# Redesigning an antibody Fv against acylphosphatase

The target is a bacterial acylphosphatase: MKAFFARVEGRVQGVGFRYSCLQKARALGLVGWVRNTPDGAVEVYAEGPEAALEELARWLHKGPLYAQVLNVEIRPMQPTATHHEFRIAY

The starting Fv, numbered sequentially along each chain: VH: QVQLVQSGAEVKKPGASVKVSCKASGYTFTLLATHWVRQAPGQGLEWMGRIILKSGNTKYAPRLQDRVTMTRDTSTSTVYMELSSLRSEDTAVYYCAREDDPDKYYWGQGTTVTVSS VL: DVVMTQSPLSLPVTLGQPASISCKSSQSVEPFPDLIFLNWFQQRPGQSPRRLIYEGSRRGSGVPDRFSGSGSGTDFTLKISRVEAEDVGVYYCMQDLKYPYTFGQGTRLEIK

Every structure and change in binding here is computed, not measured.

## Trial 1

VH P102F/VL F37S replaces a proline lying against target P76, M77 and Q78, and a phenylalanine against target F5 and R75. The complex is predicted to form far less readily. No reliable pose emerges, so contacts cannot explain why.

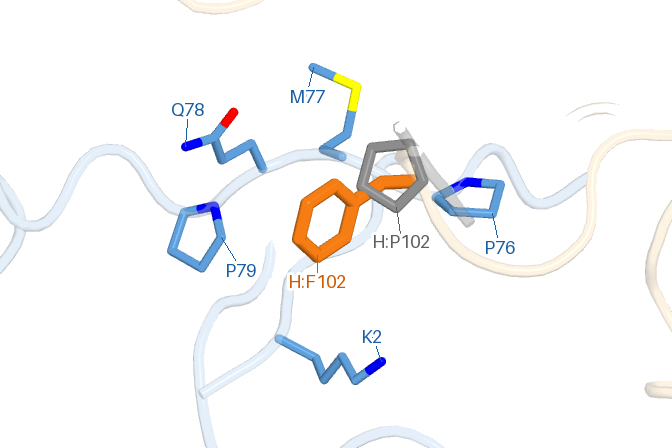
VH P102F near target P76, M77 and Q78, with the old side chain gray, the new orange and the target blue. These views use one predicted model apiece and draw its polar contacts as dashes; the text counts only contacts that most of the models share.

## Trial 2

VL E55Q/R58Y alters CDR-L2, where the glutamate touches target M77 and hydrogen-bonds to the Q78 backbone, and the arginine rests against Q78. The predicted verdict is an improved binder, which becomes the parent for subsequent swaps.

Glutamine keeps the backbone bond, and both new residues contact target Q78. Tyrosine may offer that amide a flatter surface, although neither swap is tested alone.

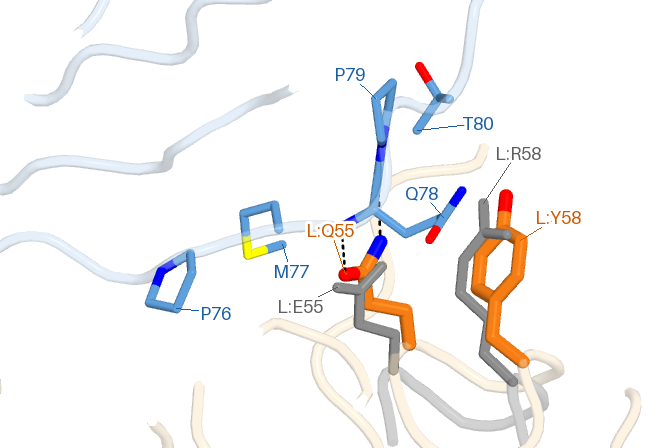
VL E55Q/R58Y beside target M77 and Q78.

## Trial 3

VH K59R/VL F32M/VL D34T changes, respectively, a salt bridge to target E9, a contact with W33 and a glancing approach to T80 and T82. Predicted affinity is essentially unaltered, and the parent stays. Arginine keeps the bridge and methionine covers target W33 and A89, so similar chemistry seems to suffice.

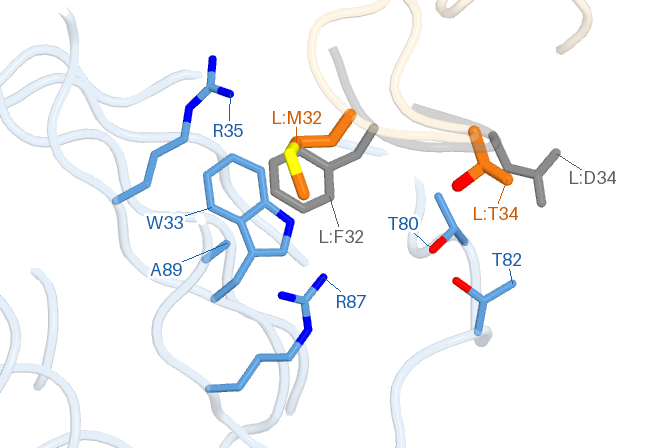
VL F32M/D34T near target W33, T80, T82 and A89.

## Trial 4

VL F37W/Y101D replaces a ring against target F5 and M77 and a tyrosine hydrogen-bonded to target R75. In the model, the pair appears to disfavor binding. Tryptophan keeps its neighbors and adds target R75, but aspartate makes no lasting contact. Despite its complementary charge, it is probably too short to reach the arginine.

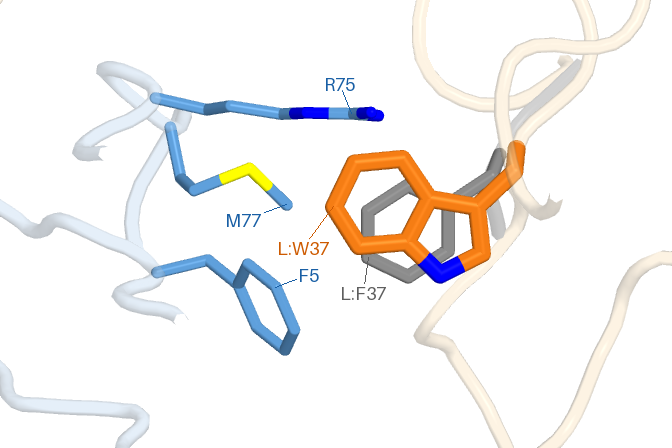
VL F37W among target F5, R75 and M77.

## Trial 5

VH R50N/VH K59R/VL F37Y alters the salt-bridge partners of target E73 and E9, and the ring against target F5 and M77. Upon these swaps, the modelled complex forms far less readily. There is no dependable pose to interpret, but VH K59R is tolerated in trial 3, casting suspicion on the removed charge or added hydroxyl.

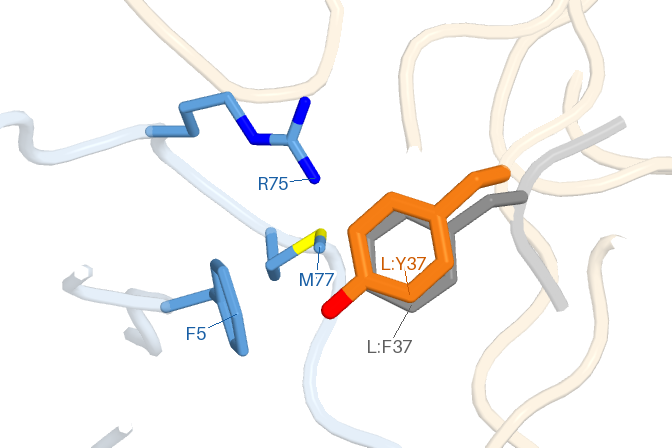
VL F37Y with target F5, R75 and M77.

## Trial 6

VH L32F/E99D/P102V changes a leucine grazing target I74 and P76, a glutamate salt-bridged to R75, and the proline along P76 to Q78. The computed verdict is an impaired binder.

Phenylalanine sits closer and valine keeps the proline's contacts, but target R75 loses its bridges to both VH position 99 and VL D96. Shortening the acid may be responsible.

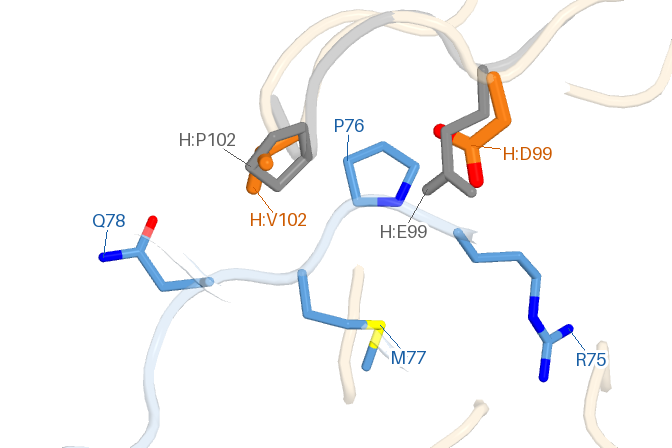
VH E99D/P102V along target R75 to Q78.

## Trial 7

VH E99K/VH D101S/VL Q55E reverses the charge paired with target R75, removes an acid skimming P76, and restores glutamate beside M77 and Q78. Expected affinity is about unaltered, so the parent stays.

Lysine hydrogen-bonds to the target P76 backbone, while the other two keep their contacts. Both bridges to target R75 vanish again, suggesting they are dispensable or the new bond compensates.

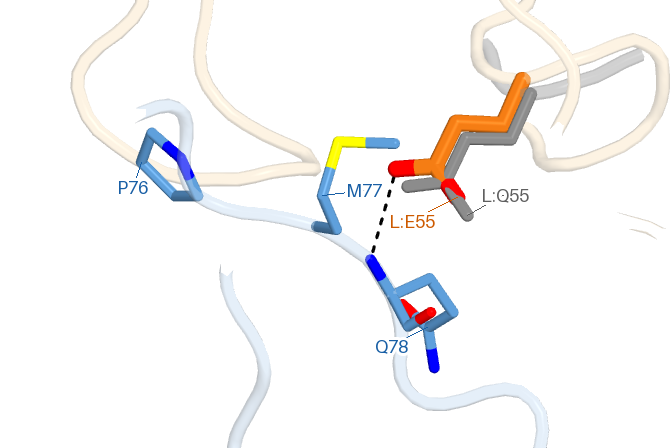
VL Q55E beside target P76, M77 and Q78.

## Trial 8

VH N57S/VL D34H replaces an asparagine hydrogen-bonded to target N71 and an aspartate brushing T80 and T82. Together they appear binding-neutral in the prediction and are not kept. Serine touches target N71 without the bond, while histidine settles against T80 and T82, perhaps an even trade.

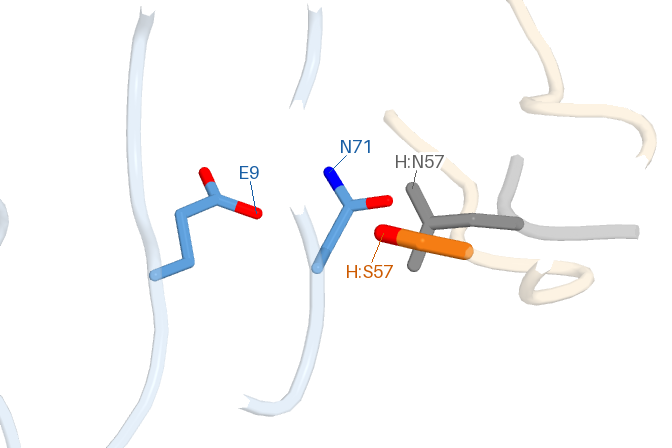
VH N57S near target E9 and N71.

## Trial 9

VH P102F/VL D34N revisits the proline along target P76 to Q78 and the aspartate near T80 and T82. The complex is predicted to form less readily. Asparagine stays peripheral, while phenylalanine leaves target Q78 and reaches K2 and A3. With trial 1, this suggests the ring is too bulky here.

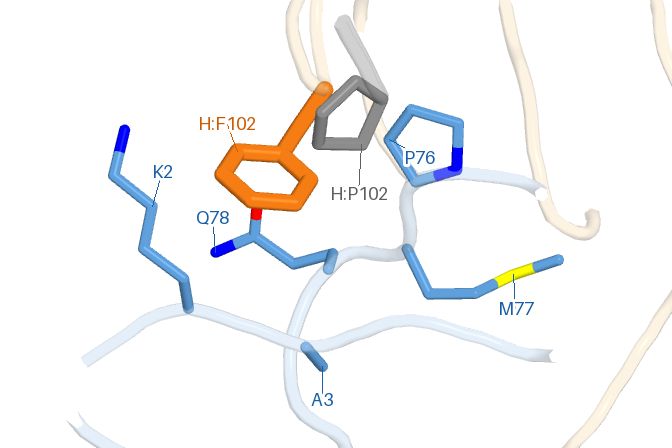
VH P102F with target K2, A3 and P76 to Q78.

## Trial 10

VH N57E/VL Y101F changes the hydrogen-bond partners of target N71 and R75. The model's verdict is an impaired binder. Both bonds disappear, and the new glutamate sits near target E9. Charge repulsion could contribute, as could losing the tyrosine hydroxyl, which trial 4 also removes.

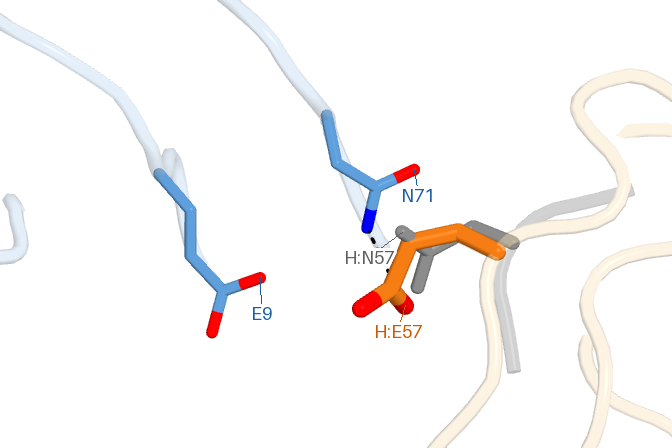
VH N57E near target E9 and N71.

## Trial 11

VH P102V/VL P31N/VL Q55E replaces the proline along target P76 to Q78, another just reaching R35, and the glutamine bonded to the Q78 backbone. Predicted affinity is improved, making this the parent.

Valine and glutamate preserve the existing contacts, while asparagine hydrogen-bonds to target R35 and E43. An amide can both donate and accept such bonds, plausibly explaining the gain, though the swap is not isolated.

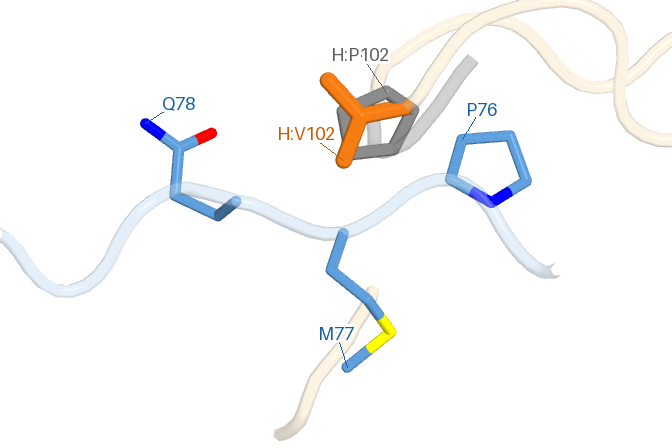
VH P102V against target P76, M77 and Q78.

## Trial 12

VH L53F/K54Y changes CDR-H2 residues that have no persistent target contact. Taken together, the swaps appear to favor modelled binding and are carried forward. Phenylalanine remains unengaged, but tyrosine meets target H61, and VH F29 gains contact with target E54. Extending the interface over these helical residues probably helps.

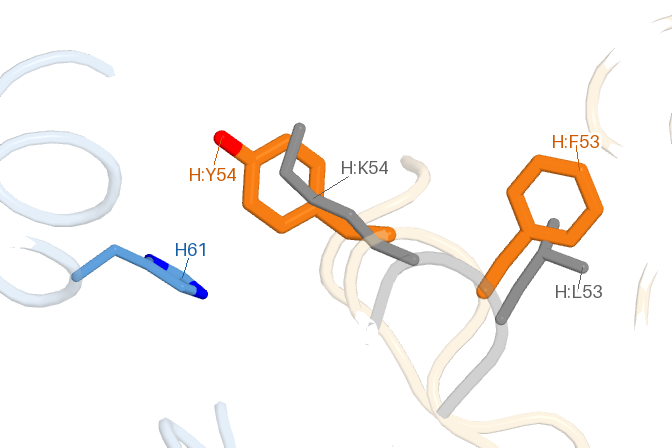
VH L53F/K54Y with target H61.

## Trial 13

VH L32M/VL N31T/VL F37V alters a leucine against target I74 and P76, the amide bonded to E43, and the ring against F5 and R75. The computed complex forms less readily.

Methionine keeps the leucine's contacts, but threonine loses the bond, and valine leaves target F5 and scarcely reaches R75. The VL swaps therefore seem the likelier causes.

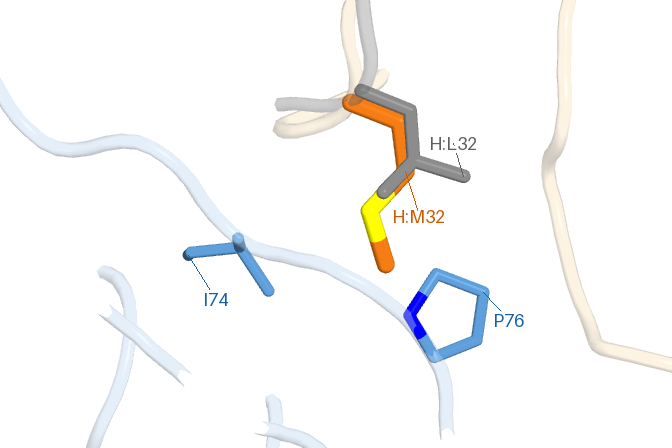
VH L32M beside target I74 and P76.

## Trial 14

VH E99T/VL F32P replaces a glutamate touching target P76 and a ring spanning W33, R35 and A89. The predicted verdict is an impaired binder. Threonine retains its contact, but proline only skims target W33 and R35. Given methionine's showing in trial 3, this site seems to need hydrophobic reach more than aromaticity.

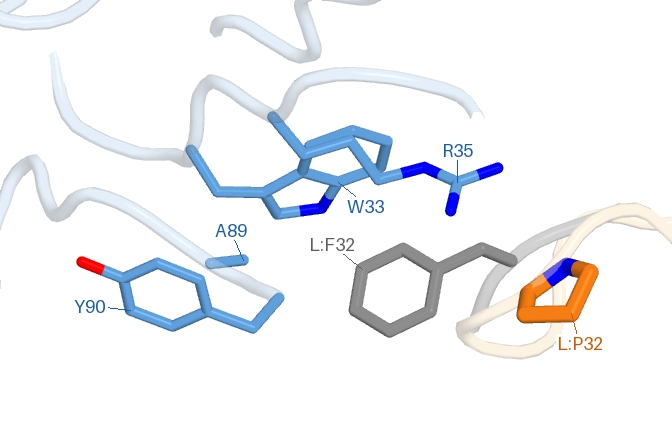
VL F32P near target W33, R35 and A89.

## Trial 15

VH N57S/VL E55F/VL D96E changes a residue touching target N71, the acid bonded to the Q78 backbone, and an aspartate whose own backbone bonds to R75. Predicted affinity is severely compromised.

Serine gains a hydrogen bond to target N71, and glutamate a bridge to R75. Phenylalanine, however, cannot hydrogen-bond and keeps only target M77, while VL Y54 and VL Y58 also release target Q78. Losing that cluster probably outweighs the gains.

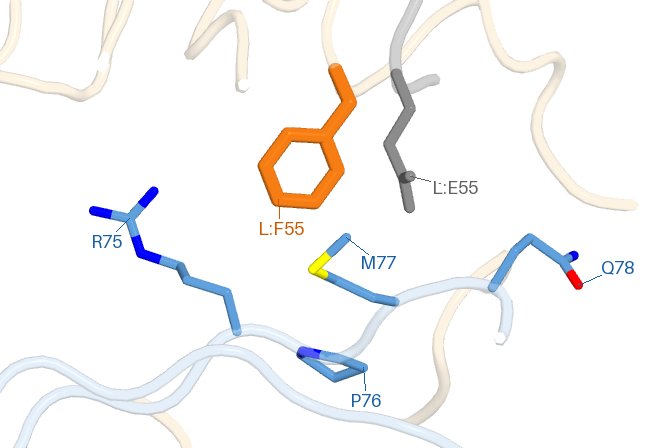
VL E55F along target R75 to Q78.

## What the target wants

The best design comes from trial 12: VH: QVQLVQSGAEVKKPGASVKVSCKASGYTFTLLATHWVRQAPGQGLEWMGRIIFYSGNTKYAPRLQDRVTMTRDTSTSTVYMELSSLRSEDTAVYYCAREDDVDKYYWGQGTTVTVSS VL: DVVMTQSPLSLPVTLGQPASISCKSSQSVENFPDLIFLNWFQQRPGQSPRRLIYEGSYRGSGVPDRFSGSGSGTDFTLKISRVEAEDVGVYYCMQDLKYPYTFGQGTRLEIK

It carries VH L53F/K54Y/P102V and VL P31N/R58Y, and is predicted to bind far better than the starting Fv.

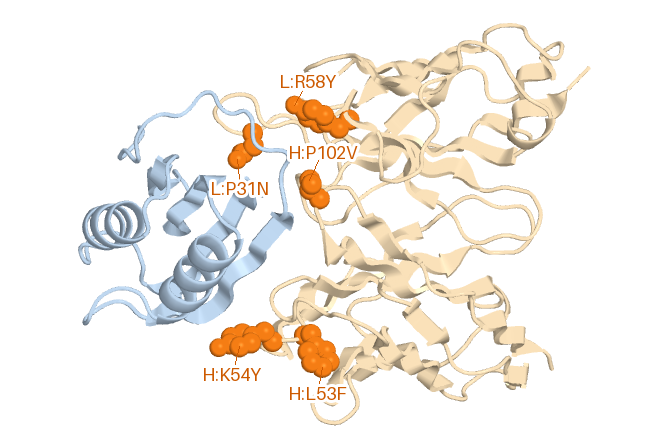
The final complex, with the target pale blue, the binder pale orange and changed side chains as orange spheres.

The predictions favor polar partners along the target's N71 to Q78 stretch: VH R50 and VL Y99 for target E73, the VL Y101 hydroxyl for target R75, and glutamate or glutamine at VL 55, supported by VL Y54 and VL Y58, for target Q78.

They also favor phenylalanine at VL 37 against target F5, a sizeable hydrophobe at VL 32 over target W33, and compact proline or valine at VH 102. An amide at VL 31 and tyrosine at VH 54 appear to extend the interface usefully.

Because swaps always come in groups, these preferences are inferences. The predictions discourage replacing VL F37 or VL Y101, placing phenylalanine at VH 102 or VL 55, putting proline at VL 32, and bringing an acid close to target E9.